# A nanobody against a Flavobacteriales pyrophosphokinase

The target was 2-amino-4-hydroxy-6-hydroxymethyldihydropteridine pyrophosphokinase from Flavobacteriales, or possibly one domain of it: MLYNHVVLLLGTNVGDKKKNIENAHVALYSVGLLIENHTIVLENQPVEFTSENLFFNQIIEAKTSLSPIELLKKIKKIEQDMGRKYAKPLDGEIYTDRLIDIDILYYNRINYVSKDLVIPHPRAFTRKFVLDLLSML

The starting binder was a nanobody of 117 residues: QVQLVESGGGLVQPGGSLRLSCAASRSIESFFIVGWYRQAPGKERESVASHFVFGVTDYADSVKGRFTISRDNAKNTVYLQMNSLKPEDTAVYYCTTYDLSATRRSWGQGTQVTVSS

Folding the sequences together gives this model.
Amino acid sequence: MLYNHVVLLLGTNVGDKKKNIENAHVALYSVGLLIENHTIVLENQPVEFTSENLFFNQIIEAKTSLSPIELLKKIKKIEQDMGRKYAKPLDGEIYTDRLIDIDILYYNRINYVSKDLVIPHPRAFTRKFVLDLLSML
Amino acid sequence: QVQLVESGGGLVQPGGSLRLSCAASRSIESFFIVGWYRQAPGKERESVASHFVFGVTDYADSVKGRFTISRDNAKNTVYLQMNSLKPEDTAVYYCTTYDLSATRRSWGQGTQVTVSS
Repeated sequence: MLYNHVVLLLGTNVGDKKKNIENAHVALYSVGLLIENHTIVLENQPVEFTSENLFFNQIIEAKTSLSPIELLKKIKKIEQDMGRKYAKPLDGEIYTDRLIDIDILYYNRINYVSKDLVIPHPRAFTRKFVLDLLSML
Repeated sequence: QVQLVESGGGLVQPGGSLRLSCAASRSIESFFIVGWYRQAPGKERESVASHFVFGVTDYADSVKGRFTISRDNAKNTVYLQMNSLKPEDTAVYYCTTYDLSATRRSWGQGTQVTVSS
């Protein structure tokens, strides 16, 4: 069967961060991703003084039959569904506290550019912690 | 699978330079990562330099500015230029590749670098 090889970056900075990562794995599996490898979960230092806003990050490698746009749609729904459980509008605005961010870093060997999706990811590879995680694969 | 053979290690005085080479048994152009790790006695293996398929390089803080990774796709060879060597750079240096399509990391057998007066 034809599979596409994808590299995803998971991030979370609110709630039970380890559980958020675990739930993201379950959700990705439920939409048809076959997770083949993953890094340790890295605790990132905040850029501000509040250490309670530490990011937990993990890179996963997976196989999928989804196209880049189909994968993005599934990911956005996962992010919304997980975040909706915690989001509380305060002043009539929809304020989503994002429990999980899932970024597509790489999809096979393609370059893909659209309004909503750029592959390879345009900014992730400038971040030291991302390169450190990639090296741990 | 890919076979990786390192060369260029040896004994050098502090402040000296060495160039490590890693010959690959097949094309390195499509590997997601090519790079160098090192392992000093009694320590864990650590990443030294990585060259990603999309052209970005990354270095351990301890070697940044002194070491340069490069590659020659026509020769299927990865290089590590090591300048301003220090005793703490003493280690076995391993060439490594990561093949995303096979979910496989491969390692060379290593080459010893010893920095001593």

Residues are numbered sequentially along each chain, without an antibody numbering scheme. Every structure and outcome here was computed, and nothing was measured.

The site combined strand and helix surfaces. On the strand side, the binder's CDR3 lay over target H5, V7, E36, N37 and E61, and all three CDRs reached target Y106. On the helical side, CDR2 met target F125, K128, L131, L134 and S135, while the binder's framework residue Y37 hydrogen-bonded to the backbone of target S135. Each trial was built on and compared with the baseline, meaning the best design up to that point.

## The CDR loops across the site

Trial 1 combined I to K at position 33 in CDR1 with F to L at position 54 in CDR2. Binder I33 had only grazed target L134 and S135, whereas F54 had rested against target Y106 and F125. The variant ranked far lower than the starting design. It could not be placed on the target with confidence, so there were no new contacts to read. A charge near the hydrophobic target L134 or the loss of an aromatic ring could each have been responsible.

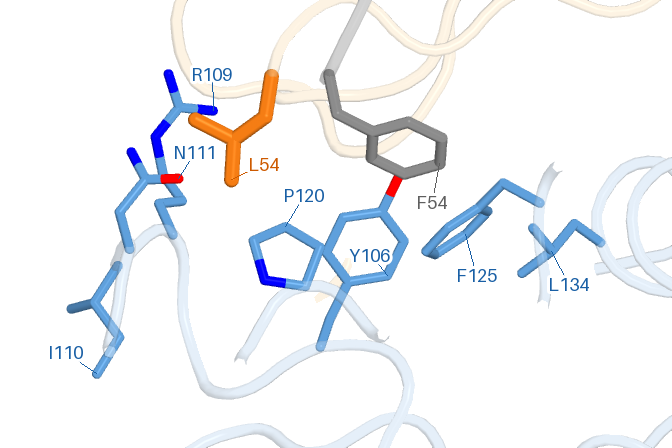
F to L at position 54, with the old side chain in gray, the new one in orange and target residues, including Y106 and F125, in blue. The close-ups each come from a single predicted structure, whose polar contacts are dashed; the discussion ignores those that don't recur across predictions.

Trial 2 made D to N at position 58 in CDR2 and L to K at position 100 in CDR3. Binder D58 had formed a salt bridge with target K128, touched L131 and sat near the like-charged D132. Binder L100 had nestled among target H5, V7, E61 and Y106. The predicted effect was strongly negative, and no reliable pose emerged. Burying a lysine in that partly nonpolar patch may have been costly, but this trial could not separate the two substitutions.

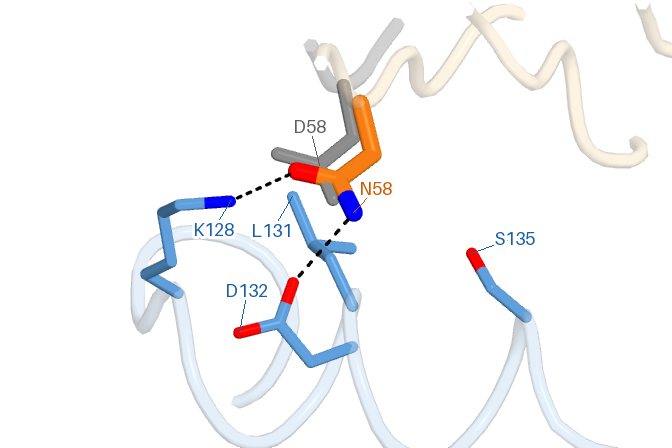
D to N at position 58, shown with target K128, L131, D132 and S135.

In trial 3 the substitutions were V to W at position 56 in CDR2 and S to Q at position 101 in CDR3. The valine had touched target L131, and the serine target H5. The design ranked about level with the baseline and was not kept. Binder W56 reached target F125 and T126 instead, while Q101 stayed on H5. Elsewhere, binder F54 gained contact with target P120, binder D58 bonded to the backbone of target D132, and binder T103 left target E36. Both positions seemed to have room for a larger residue, with no net benefit.

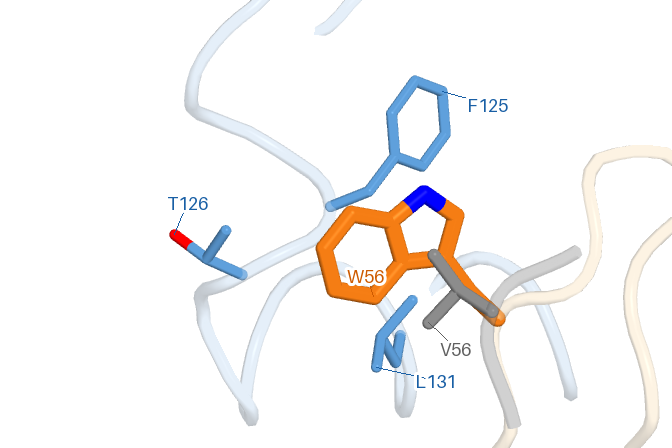
V to W at position 56, shown with target F125, T126 and L131.

## CDR2 between target Y106 and the helical face

Trial 4 introduced V to P at position 53, where the valine had leaned on target Y106. This design was predicted to bind far better and became the baseline. The proline kept the same partner, and the contacts changed around it. Binder F31 settled against target Y106, N108 and R109, while binder F32 lost target Y106 and L134, and binder F54 lost target F125. Proline restricts the backbone, so it plausibly held CDR2 in a shape that suited this surface and let CDR1 sit differently.

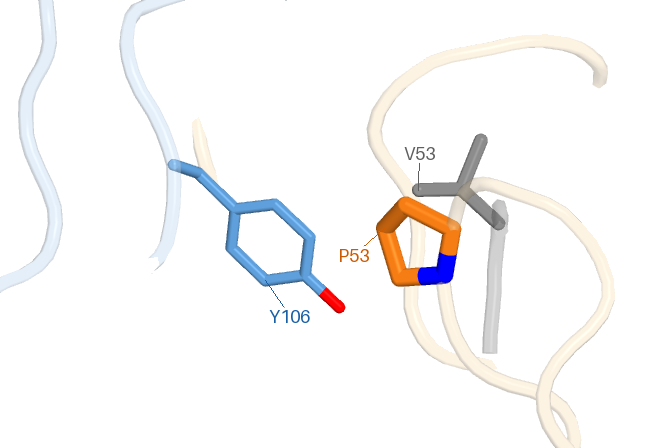
V to P at position 53, beside target Y106.

Trial 5 tested Y to K at position 59 in CDR2, whose backbone had hydrogen-bonded to target K128. The result was far inferior by the score. Binder K59 only brushed target K128, and a distant hydrogen bond between the backbone of binder S101 and target K63 also disappeared. Repulsion between the two lysines may have shifted the binder, or the tyrosine ring may have been supporting the local backbone.

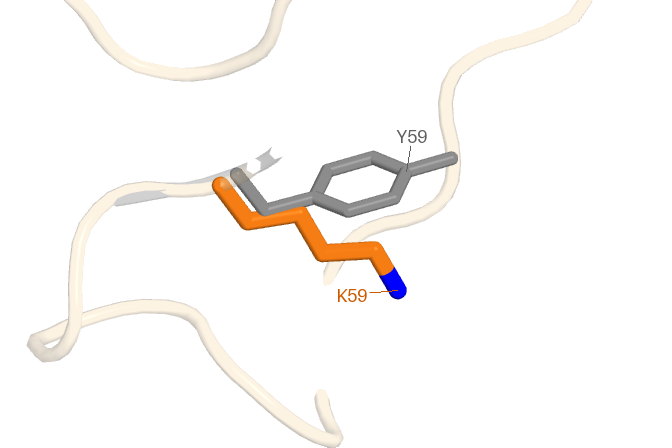
Y to K at position 59, with no target residue near enough to be drawn.

Trial 6 made F to D at position 52 in CDR2, where the ring had lain against target L131 and L134. It ranked far lower, and the prediction gave no dependable arrangement of the complex. A carboxylate is expensive to strip of water, and two leucines would probably have offered it nothing in return.

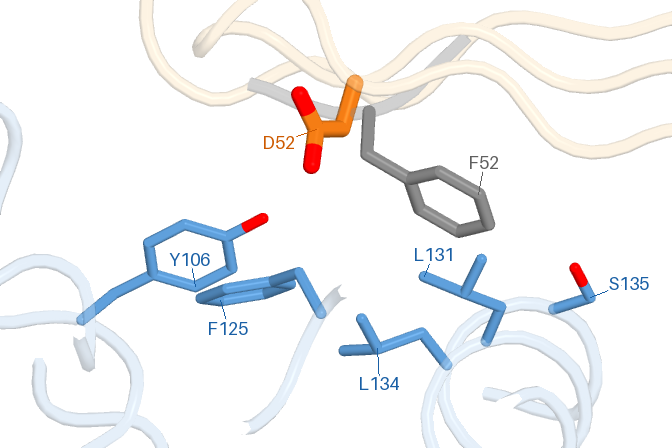
F to D at position 52, laid onto the earlier design's pose, with target Y106, F125, L131, L134 and S135.

Trial 7 tried F to I at position 52, replacing the same ring on target L131 and L134. The variant was predicted to bind far worse and likewise lacked a trustworthy pose. Since isoleucine is also hydrophobic, the position appeared to need something more specific, probably the reach and flat face of phenylalanine.

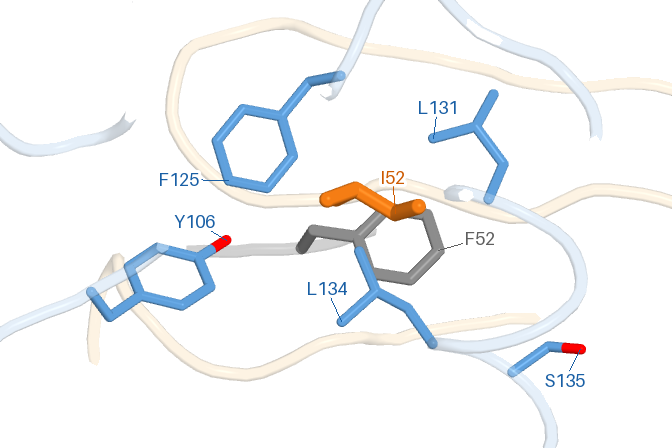
F to I at position 52, shown with target Y106, F125, L131, L134 and S135.

Trial 8 made D to N at position 58 on its own. The aspartate had contacted target K128 and L131, pairing with the lysine's charge while lying close to target D132. The predicted effect was positive, and N58 joined P53 in the baseline. The asparagine hydrogen-bonded to target K128, D132 and S135 and to the backbone of L131, against which it still rested. In CDR1, the backbones of binder E29, S30 and F31 bonded to target R109, replacing the packing that F31 had gained earlier.

A neutral amide can both donate and accept hydrogen bonds, so it probably turned repulsion from target D132 into an attraction worth more than the salt bridge. This also cast suspicion on binder K100 in trial 2, although the baseline had differed then.

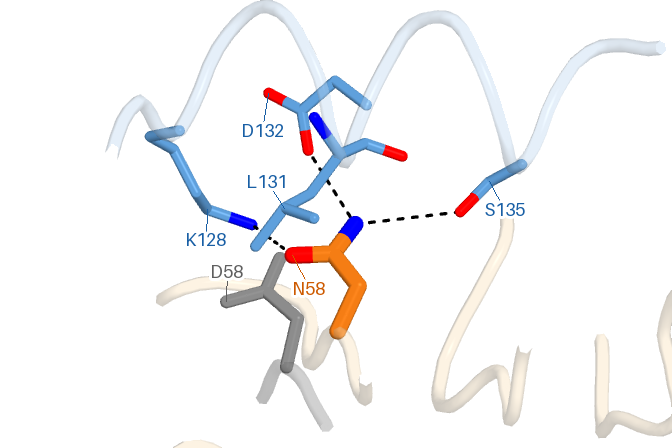
D to N at position 58, among target K128, L131, D132 and S135.

## CDR1, CDR3 and the strand side

Trial 9 paired S to D at position 30 in CDR1 with S to E at position 101. Binder S30 had bonded through its backbone to target R109, and binder S101 had touched target H5. The predicted effect was essentially neutral, so the baseline stood. Both new residues kept those contacts, and neither formed a salt bridge. Their charges may simply have remained in solvent.

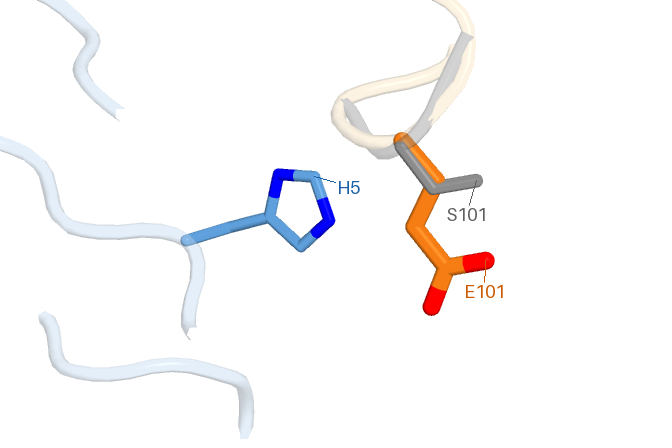
S to E at position 101, next to target H5.

Trial 10 brought together I to S at position 33 and T to S at position 103 in CDR3. The isoleucine had made only glancing contact with target L134 and L137, and the threonine had touched target E36 and hydrogen-bonded to E61. The design ranked higher, and both serines were carried forward. Binder S33 had no persistent partner, binder S103 kept only the bond to target E61, and binder S101 eased away from target H5. These contacts did not explain the gain, and neither substitution could be credited alone.

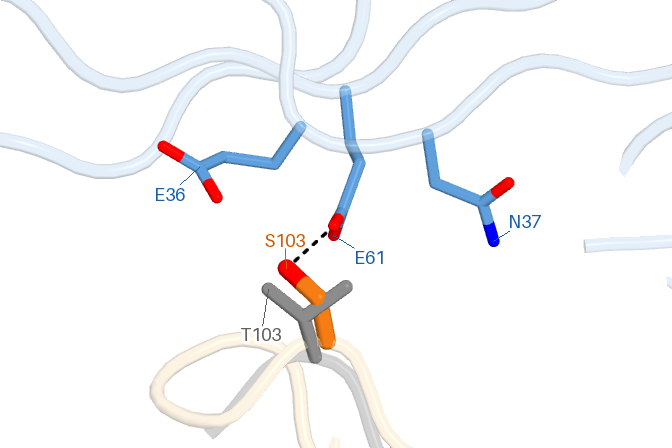
T to S at position 103, shown with target E36, N37 and E61.

Trial 11 made L to R at position 100, where the leucine had sat against target H5, V7 and E61. The variant was inferior to the baseline by the score. The arginine retained target H5 and bonded to the backbone of N108, but gave up V7 and E61. Binder P53 also lost contact with target R109. As the lysine in trial 2 had hinted, this patch seemed to prefer a compact nonpolar side chain to a long cation, despite the nearby glutamate.

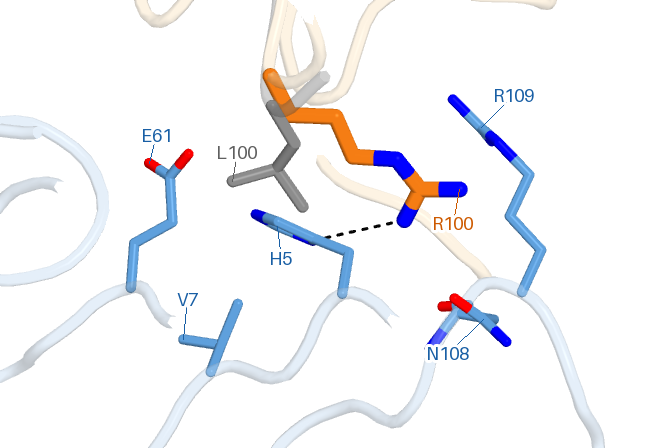
L to R at position 100, shown with target H5, V7, E61, N108 and R109.

Trial 12 combined S to A at position 101 with S to F at position 103. Binder S101 had skimmed target H5 and K63, and binder S103 had held the hydrogen bond to target E61. This pair was predicted to bind worse. The alanine hardly reached target H5, while the phenylalanine spread over target E36, E61 and K63 without the bond. Trading a hydroxyl for a nonpolar ring among charged residues was the likelier cause, since position 101 had seemed tolerant, but the trial did not isolate it.

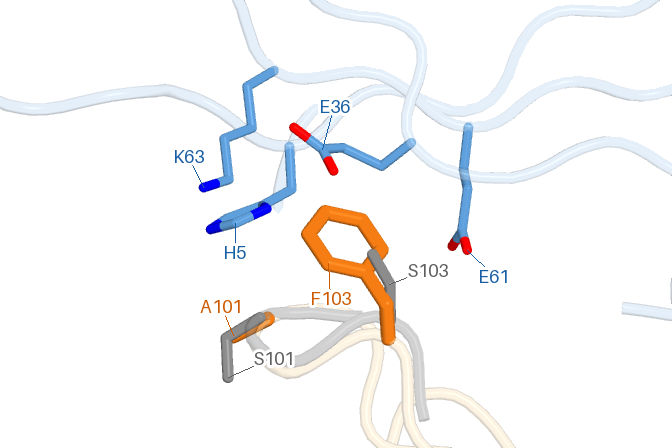
S to F at position 103 and S to A at position 101, with target H5, E36, E61 and K63.

Trial 13 made P to I at position 53 together with L to R at position 100. The proline had lain against target Y106 and R109, with a backbone hydrogen bond to Y106, and the leucine had covered target H5, V7 and E61. The design ranked far lower. Binder I53 kept only a faint contact with target R109. Binder R100 touched target V7 and Y106 and bonded to the backbone of N108, but came near the positive charge of R109. Binder F32 lost target V7, and binder F54 lost target I110. The arginine alone had cost less in trial 11, so the further drop pointed to the proline's role in shaping CDR2.

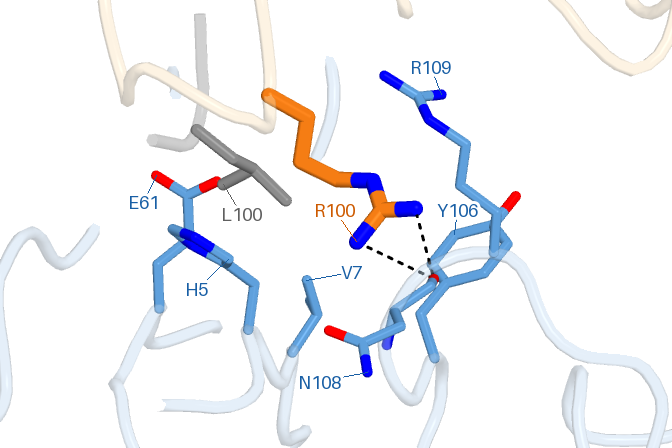
L to R at position 100, with target H5, V7, E61, Y106, N108 and R109.

## Binder position 52 over target L134

In trial 14, F to Q at position 52 accompanied S to R at position 101. In this baseline the ring had rested on target L134 and S135, and the serine had scarcely met target H5 and K63. The predicted effect was strongly negative. Binder Q52 kept only target L134, binder R101 lay against target H5, and the binder's D61 gained a salt bridge to target K128. Given the earlier results at position 52, the missing ring was the main suspect, though the arginine could have contributed.

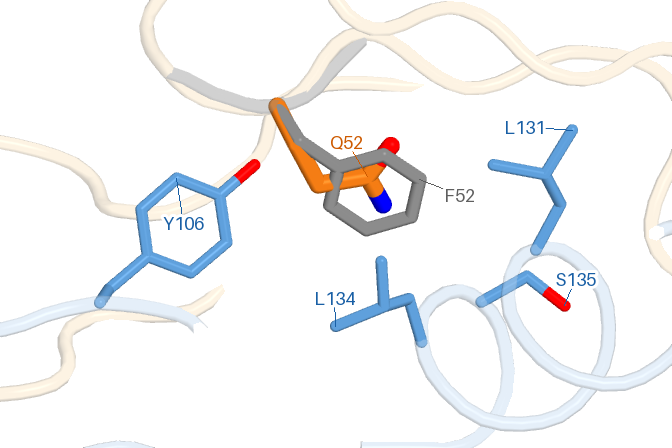
F to Q at position 52, shown with target Y106, L131, L134 and S135.

Trial 15 made V the sole new residue, through F to V at position 52, again replacing the ring on target L134 and S135. The variant was far inferior by the score. The valine still touched target L134, but binder S50 and N58 both lost their hydrogen bonds to target S135, and binder F54 came away from target I110. The phenylalanine therefore seemed to brace its neighbours as well as fill space, which would fit the poor showing of all four replacements.

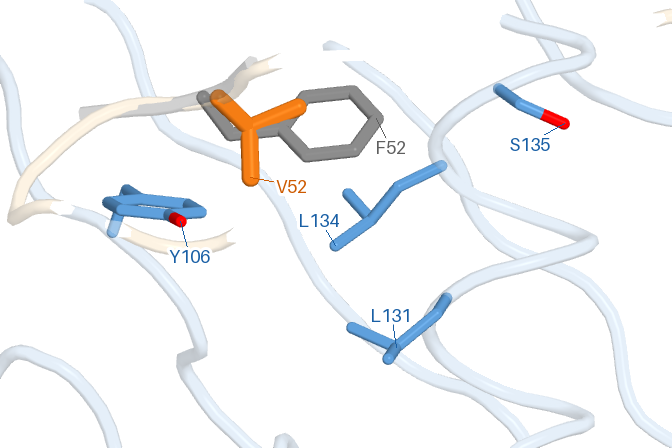
F to V at position 52, shown with target Y106, L131, L134 and S135.

## The interface as a whole

The best design overall came from trial 10 and ranked far higher than the start. It carried I to S at position 33, V to P at position 53, D to N at position 58 and T to S at position 103.

Its sequence was: QVQLVESGGGLVQPGGSLRLSCAASRSIESFFSVGWYRQAPGKERESVASHFPFGVTNYADSVKGRFTISRDNAKNTVYLQMNSLKPEDTAVYYCTTYDLSASRRSWGQGTQVTVSS

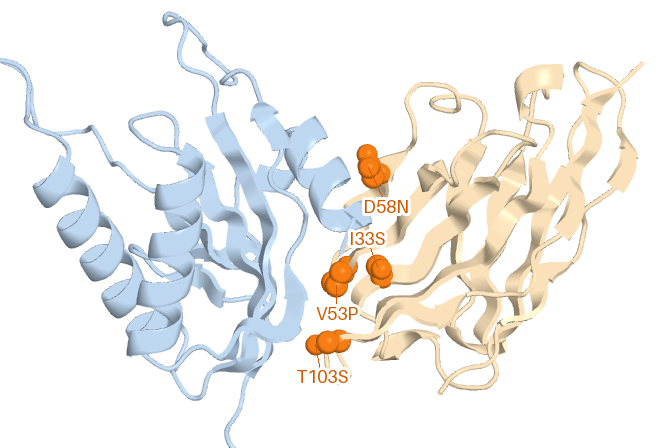
The whole final complex, with the target in pale blue, the binder in pale orange and the side chains that differ from the start as orange spheres.

The predictions favored a binder built around CDR2, with phenylalanine at position 52 over target L134 and S135, proline at 53 against target Y106, and a neutral amide at 58 among target K128, D132 and S135. They also favored keeping tyrosine at 59. Binder F54 lay among target Y106, R109, I110, N111 and P120, though it was never changed alone. On the strand side, the preference was for leucine at 100 over target H5 and V7, and for a small hydroxyl at 103 facing target E61, paired with serine at 33. Binder F32 added packing and Y37, S50, Y98 and R105 added hydrogen bonds, but none of these was varied.

The predictions argued against smaller or polar residues at 52, isoleucine at 53, lysine at 59 and a positive charge at 100. With less certainty, because they came in pairs, they also disfavored lysine at 33, leucine at 54 and a bulky ring at 103. Substitutions at 30, 56 and 101 brought no evident gain. Overall, predicted binding was best with the hydrophobic anchors intact, a constrained CDR2 and compact, neutral hydrogen-bonding groups facing the target's acidic residues.